A nanobody against a DUF86 domain-containing protein

A surface that mixes oily and charged groups poses a double problem: a binder must cover the nonpolar side chains without stranding the charges beside them. This site, on a DUF86 domain-containing protein from unclassified Betaproteobacteria, was such a surface, with aromatic, aliphatic, acidic and basic residues spread over helices and loops. Every structure and binding outcome described here was computed, and nothing was measured.

Target sequence: MPRRPEELLGDVLAAVAAIRAYTREGKRAFLHNPMARDAVIARILQIGEAVKAAQAGGLELERLAPEVPWPQIAGMRDVLSHQYWRTDPEIVWAVVEKDLKPLAAAIRRIRRRRQPT

Starting nanobody sequence: QVQLQESGGGLVQPGGSLRLSCAASGRTSSTYAMGWFRQAPGKGREFVASITWSSGYTDYTDSVKGRFTISRDNAKNTMYLQMNNLKPEDTATYYCARWRIDGLKFLNGEPDHWGQGTQVTVSS

Backbone model:
Amino acid sequence: MPRRPEELLGDVLAAVAAIRAYTREGKRAFLHNPMARDAVIARILQIGEAVKAAQAGGLELERLAPEVPWPQIAGMRDVLSHQYWRTDPEIVWAVVEKDLKPLAAAIRRIRRRRQPT
Amino acid sequence: QVQLQESGGGLVQPGGSLRLSCAASGRTSSTYAMGWFRQAPGKGREFVASITWSSGYTDYTDSVKGRFTISRDNAKNTMYLQMNNLKPEDTATYYCARWRIDGLKFLNGEPDHWGQGTQVTVSS
Repeated sequence: MPRRPEELLGDVLAAVAAIRAYTREGKRAFLHNPMARDAVIARILQIGEAVKAAQAGGLELERLAPEVPWPQIAGMRDVLSHQYWRTDPEIVWAVVEKDLKPLAAAIRRIRRRRQPT
Repeated sequence: QVQLQESGGGLVQPGGSLRLSCAASGRTSSTYAMGWFRQAPGKGREFVASITWSSGYTDYTDSVKGRFTISRDNAKNTMYLQMNNLKPEDTATYYCARWRIDGLKFLNGEPDHWGQGTQVTVSS
């Protein structure tokens, strides 16, 4: 049975919250902690899969929140593993620092608009 | 504004070596990577090698692995490509390039700065 869009959006928010917990001691601690790096990468990949599944289920994320780089998020496995740079911890930190807050805000906005009254 | 200047190209016999340099000038406030692309006559540009500037993580296209080494000198703001065991197939114009890597929206984009290119010719 396919996951409902509301469940997938919730999974994104839960993964963002987990990443924030894993990174609460800041960039320097993160760069020197391979376990935190691997945990954050795993959650970022979960976000990508949830977004991909939501799009496959018909949720028009690009229209609803055009400010978010949905193609890069949905393609996260490829972005982190194959381009001109591998899974450099600096790249992972840049995703945490620059992309997660706008993503979470967009997801919350989309969920509010979808809630039945 | 960032400017990139390549040097070190030339004519070399097969099996020979060359070292390319790319000096970067101007200010940057972004986390970035630098690298080399090449373009043979009648072909598109192809990726050769890259290095992330802060951490020094490197990547190479398969056809140059074991023969080419990318490096950087932070004090001189200069990137290098040591090319050993050169083959006629390596003949191309080599371009220095730079990417921002400070967010997802930059990670699937094209390089944001290019050098003018330097010619490498491997003559059989």

Residues are numbered sequentially along each chain, without an antibody numbering scheme. Mutations were always in the binder, and each candidate was made from, and compared with, the best design so far.

The first candidate changed G to K at position 103 and L to V at position 107, both in CDR3. The glycine had grazed target A94, K98 and D99, while the leucine packed against V79, W85 and I91. Once these mutations were in the sequence, predicted affinity was much lower. No reliable pose emerged, so the cause was uncertain, and the starting design was retained.

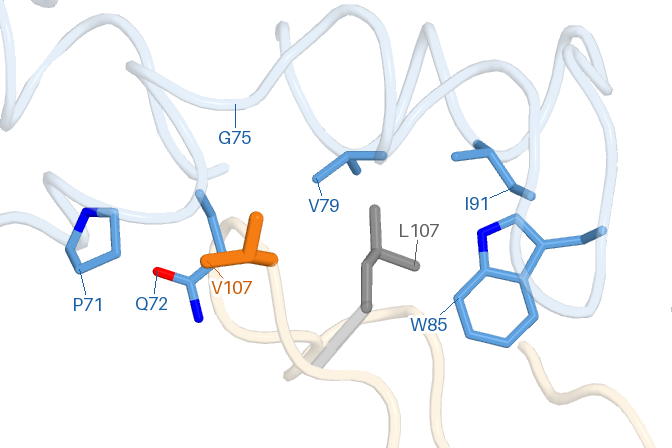
L to V at position 107, overlaid on the earlier pose near target V79, W85 and I91, with the old side chain gray, the new one orange and target residues blue. The close-ups each come from a single predicted structure, whose polar contacts are dashed; the text goes by what most predictions agree on, which may be fewer bonds.

Next came Y to I at position 57 in CDR2 and N to E at position 108 in CDR3. The tyrosine had rested on target W85 and D88, and the asparagine had brushed Q72. Predicted affinity after these mutations improved, and both were carried forward. The isoleucine packed against target Y84 and D88, and the glutamate against V79, although binder F37 left Y84 and binder L104 left Q72. A compact, branched side chain may have suited the target loop, but neither mutation was tested alone.

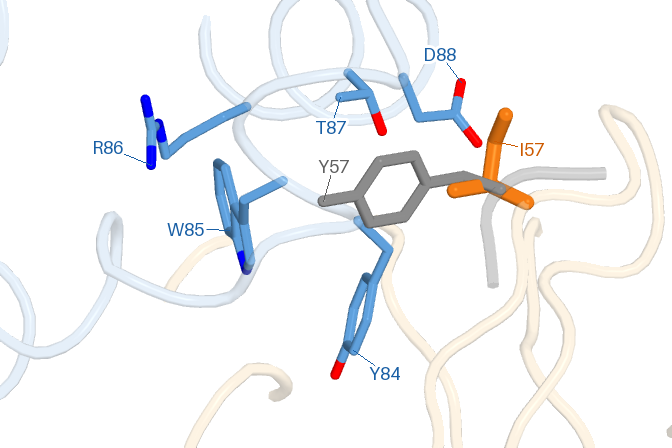
Y to I at position 57, beside target Y84, W85 and D88.

The third candidate combined T to L at position 31 in CDR1, S to K at position 54 in CDR2 and I to V at position 101 in CDR3. The threonine had no lasting contact, the serine hydrogen-bonded to target E90, and the isoleucine lay against I91. With these introduced, binding was predicted to improve, and this became the best design so far. The leucine covered target E90 and I91, and the valine touched W85 and I91. The lysine formed a salt bridge with E90, despite the like charge of target K27 nearby. Added nonpolar cover and charge pairing plausibly shared the credit.

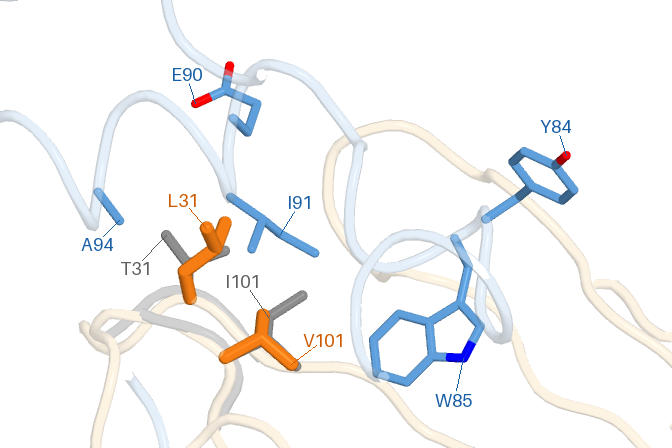
I to V at position 101 and T to L at position 31, near target W85, E90 and I91.

Another candidate changed A to F at position 33, D to Q at position 102 and K to R at position 105. The alanine had packed on target W85, the aspartate had formed a salt bridge with K98, and the lysine had skimmed P69 and Q72. What these mutations produced was far weaker predicted binding. The complex could not be modelled with confidence, leaving the fault unassigned.

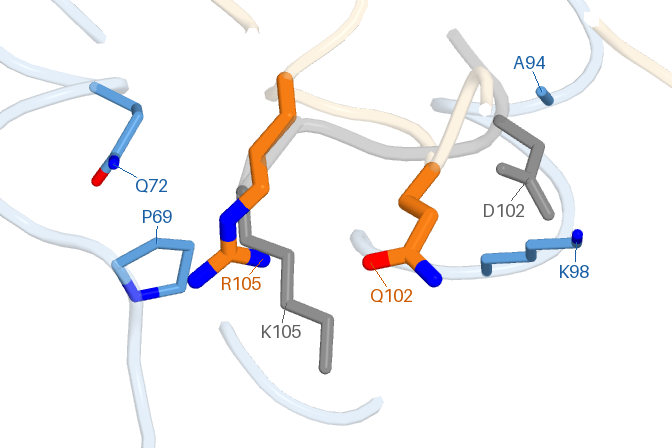
K to R at position 105 and D to Q at position 102, near target P69, Q72 and K98.

D to Q at position 102 and K to R at position 105 were then tried without the phenylalanine, again replacing the partner of target K98 and the light contact with P69 and Q72. When the binder took on this pair, its predicted engagement was severely impaired. The arginine packed on P69 and hydrogen-bonded to the backbone of E67, but the glutamine hardly reached K98. Losing the salt bridge was the likelier cause.

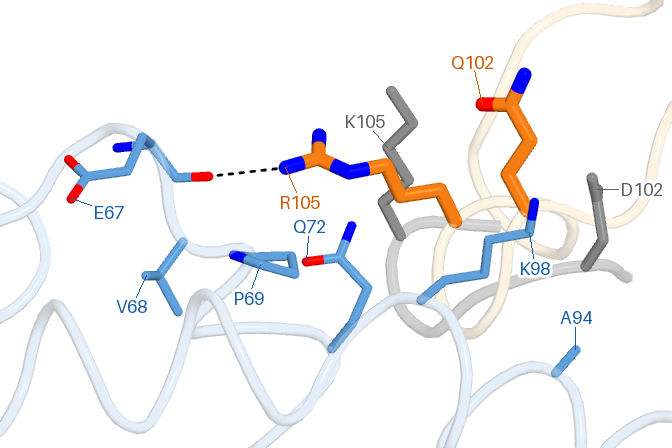
K to R at position 105 and D to Q at position 102, with target E67, P69 and K98.

A related candidate paired A to F at position 33, which sat against target W85, with K to R at position 105, near P69 and Q72. Once these were in place, computed affinity was much lower. The arginine again reached the E67 backbone. The phenylalanine packed on target Y84 and I91 instead of W85, and binder L31 lost I91, suggesting that the ring disturbed its neighbors.

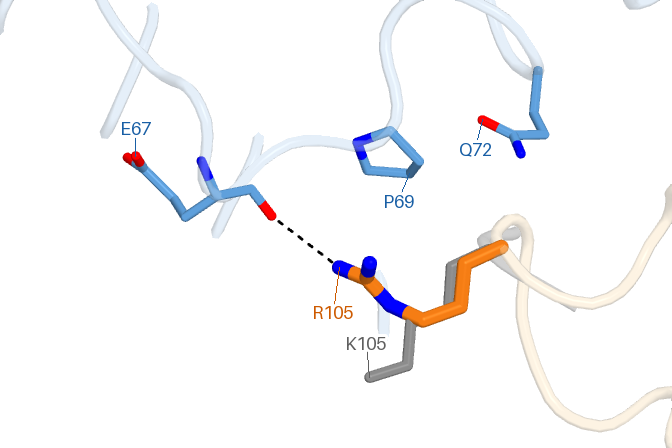
K to R at position 105, beside target E67, P69 and Q72.

I to S at position 57 came with E to W at position 108. In the best design so far, the isoleucine lay on target W85 and D88, and the glutamate had no persistent contact. Predicted affinity after these mutations was greatly reduced. The tryptophan found target V79, but the serine held nothing steadily, so the new packing apparently did not repay the loss.

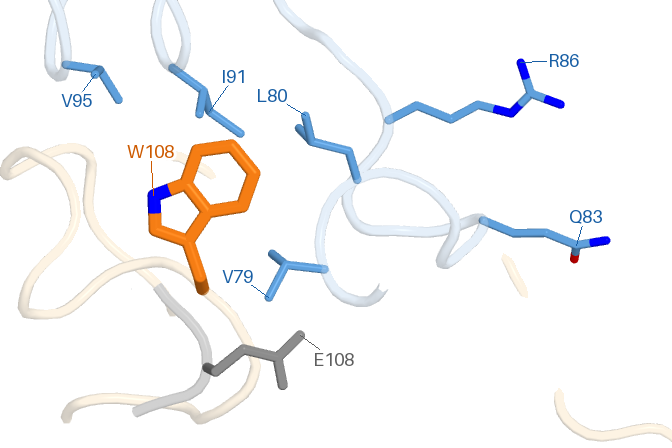
E to W at position 108, near target V79, Q83 and R86.

D to V at position 102 and E to T at position 108 replaced the aspartate paired with target K98 and the unengaged glutamate. With these introduced, binding was predicted to weaken sharply. There was no dependable pose, though valine could not have kept the salt bridge.

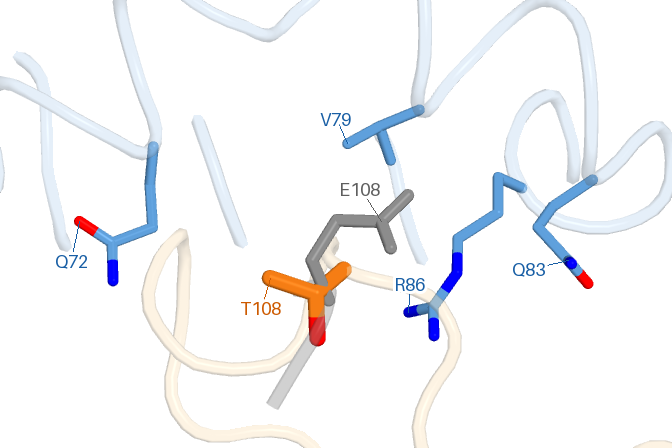
E to T at position 108, near target Q72, V79 and R86.

I to A at position 57 and D to L at position 102 altered the contacts with target W85 and D88 and with K98, respectively. The predicted result was far weaker binding, with no convincing placement of the binder. Reduced packing and the missing charge could each have contributed.

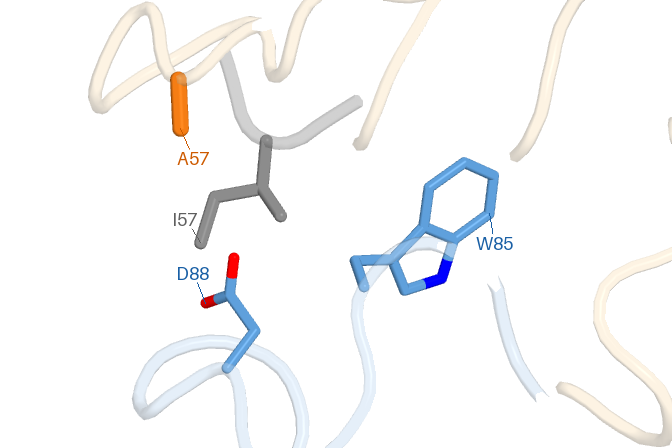
I to A at position 57, beside target W85 and D88.

The next candidate changed K to H at position 54, S to N at position 55 and E to F at position 108. The lysine had paired with target E90, the serine had hydrogen-bonded to D88, and the glutamate had been free. When the binder took these on, its predicted engagement was impaired. Histidine and asparagine both hydrogen-bonded to D88, histidine packed on E90 and I91, and phenylalanine on Q72 and V79. These gains may have been outweighed by the loss of the E90 salt bridge, the hydrogen bond from binder T52 to D88, and the packing of binder L104 on M76.

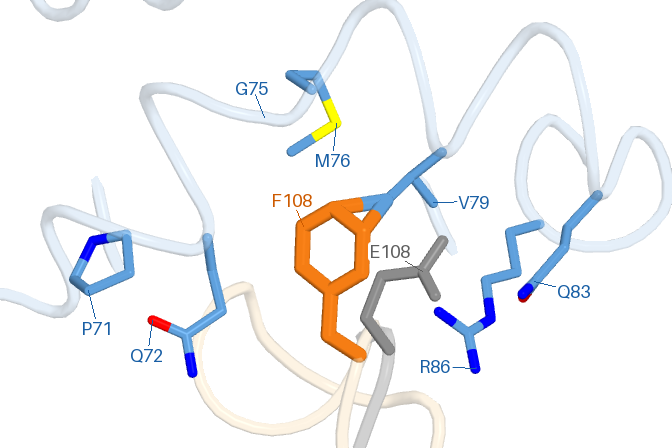
E to F at position 108, near target Q72, M76 and V79.

W to F at position 99, R to D at position 100 and G to L at position 103 followed. The tryptophan had packed on target W85, the arginine had stood near the like-charged K98, and the glycine had grazed A94 and D99. Once these were in the sequence, predicted affinity was far lower, and no credible pose formed. Any benefit from removing the repulsion was hidden by the accompanying mutations.

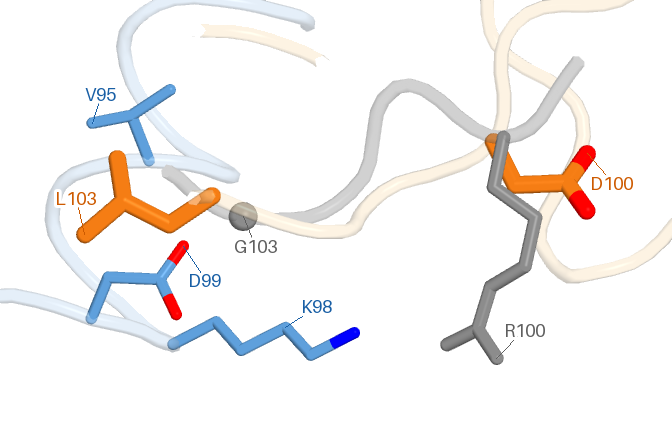
G to L at position 103 and R to D at position 100, near target V95, K98 and D99.

K to T at position 54, G to N at position 103 and L to F at position 104 were tried together. The lysine had paired with target E90, the glycine had skirted A94 and D99, and the leucine had nestled among I73, M76, V95 and D99. Computed affinity after these mutations was greatly reduced. The pose was uncertain, but a rigid ring may have fitted poorly in the leucine's place.

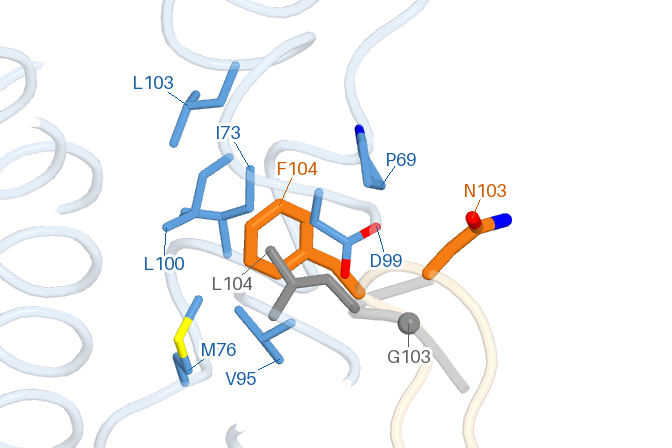
L to F at position 104 and G to N at position 103, near target I73, M76, V95 and D99.

A to W at position 33 and I to K at position 57 changed residues that both touched target W85, the isoleucine also touching D88. With these introduced, binding was predicted to weaken greatly. No trustworthy complex resulted, though crowding at position 33 would fit the earlier phenylalanine result.

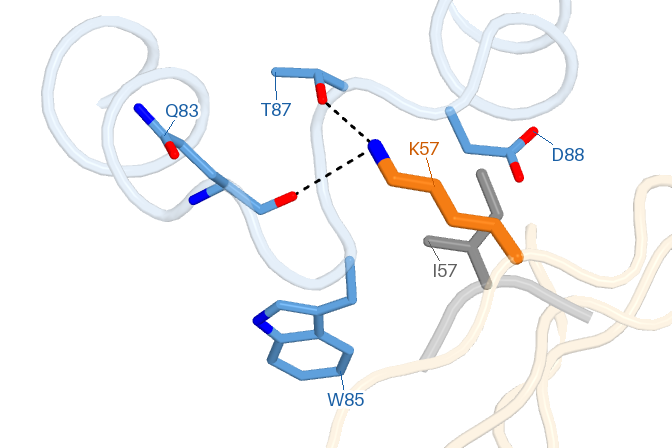
I to K at position 57, beside target W85 and D88.

Then came K to S at position 54, R to K at position 100 and E to L at position 108. The old residues had, respectively, paired with target E90, approached K98 and made no stable contact. What this produced was much weaker predicted binding, without a settled pose. Removal of the E90 salt bridge was one possible cause.

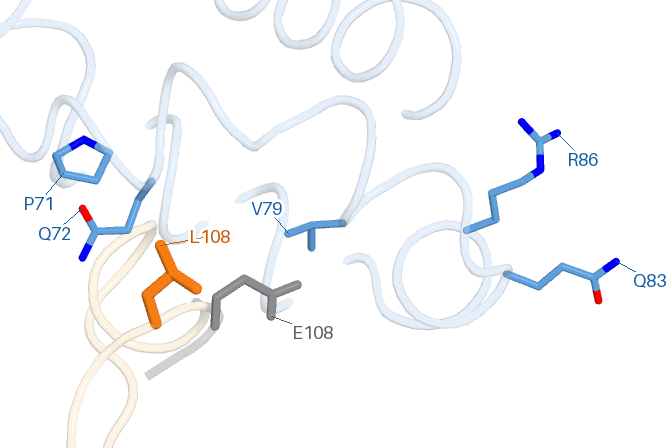
E to L at position 108, near target Q72, V79 and R86.

G to E at position 103 and L to I at position 107 replaced light contacts, the glycine's with target A94 and D99 and the leucine's with V79, R86, I91 and V95. When the binder took these on, its predicted engagement was badly impaired, and its pose was unresolved. Every replacement of this glycine had fared poorly, hinting that the loop needed its flexibility or small size, though none was tested alone.

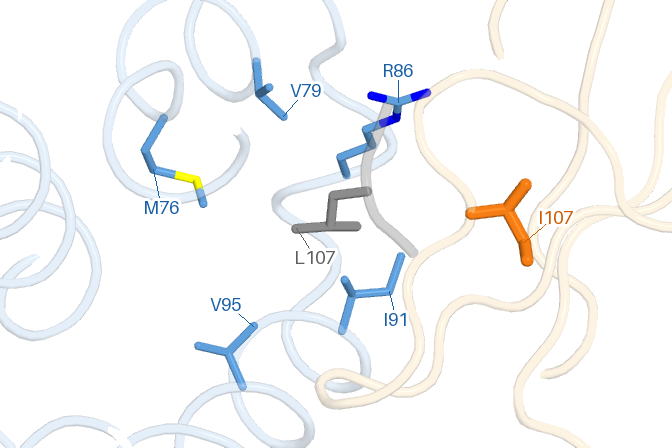
L to I at position 107, overlaid on the earlier pose near target V79, R86, I91 and V95.

S to E at position 50 accompanied L to K at position 104. The serine had just reached target W85, while the leucine packed among I73, M76 and V95 and hydrogen-bonded to D99 through its backbone. Once these were in place, predicted affinity was much lower. No firm pose was found, but both mutations put charge against nonpolar surface, which was probably costly.

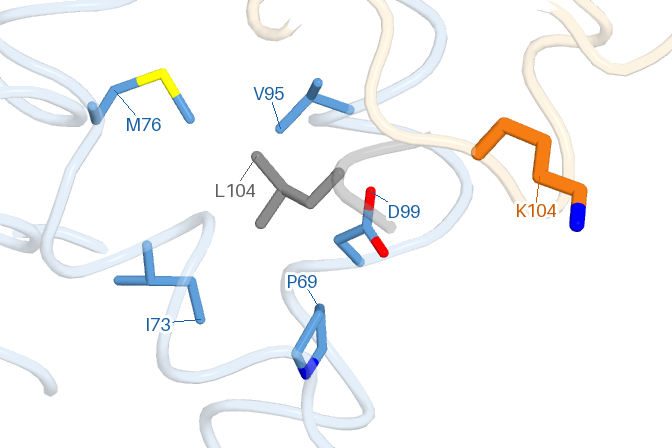
L to K at position 104, overlaid on the earlier pose near target I73, M76, V95 and D99.

K to R at position 105 returned alongside E to K at position 110. The old lysine had skimmed target P69 and Q72, and the glutamate had no regular contact. Predicted affinity after these mutations improved, making this the best design so far. The arginine packed on P69, while the new lysine made no steady contact. The contacts did not explain why arginine fared better in this company, but the result cast further suspicion on its earlier partners at positions 33 and 102.

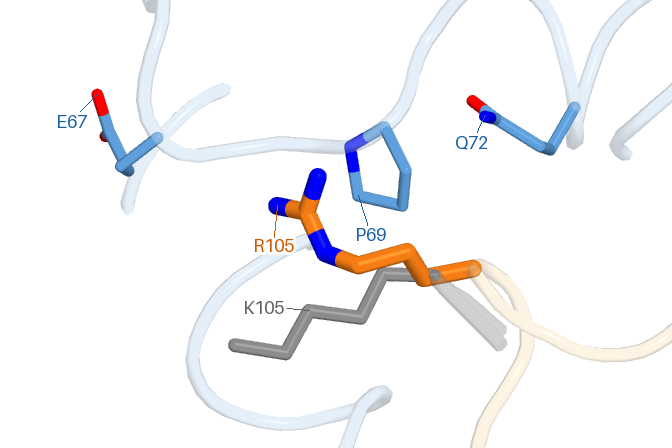
K to R at position 105, with target E67, P69 and Q72.

V to G at position 101 and R to L at position 105 replaced a valine lying on target W85 and I91 and the arginine on P69. With these introduced, binding was predicted to weaken sharply. The leucine spread over target P69, I73, V95 and D99, and binder A33 and F106 picked up W85 and I91, respectively. The glycine, however, had no steady contact, and losing the valine's packing or loosening the loop may have outweighed those gains.

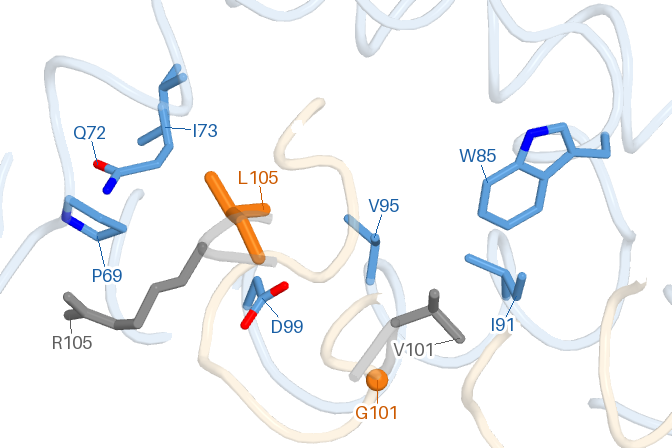
R to L at position 105 and V to G at position 101, near target P69, I73, W85 and I91.

The best design overall carried L31, K54, I57, V101, R105, E108 and K110. It had a confidently modelled interface and was predicted to bind far better than the starting nanobody.

Final sequence: QVQLQESGGGLVQPGGSLRLSCAASGRTSSLYAMGWFRQAPGKGREFVASITWKSGITDYTDSVKGRFTISRDNAKNTMYLQMNNLKPEDTATYYCARWRVDGLRFLEGKPDHWGQGTQVTVSS

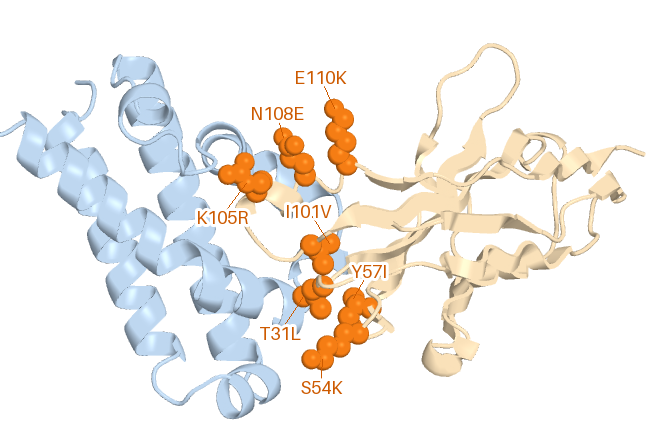
The whole final complex, with the target pale blue, the binder pale orange and side chains that differ from the start as orange spheres.

For this target, the predictions favored moderately sized nonpolar side chains flanked by paired charges. Binder L31, I57, W99 and V101 covered target Y84, W85 and I91, while binder L104 packed on I73 and V95 and hydrogen-bonded through its backbone to D99. Around them, the favored designs had a lysine at 54 for target E90, an aspartate at 102 for K98, and hydroxyl groups at 52 and 55 for D88. Binder R105 rested on target P69, and the backbones of L107 and E108 hydrogen-bonded to R86. Since mutations always came in groups, the cautions remained inferences: the predictions disfavored bulk at 33, replacing the glycine at 103, very small side chains at 57 or 101, a ring or charge at 104, and giving up either salt bridge.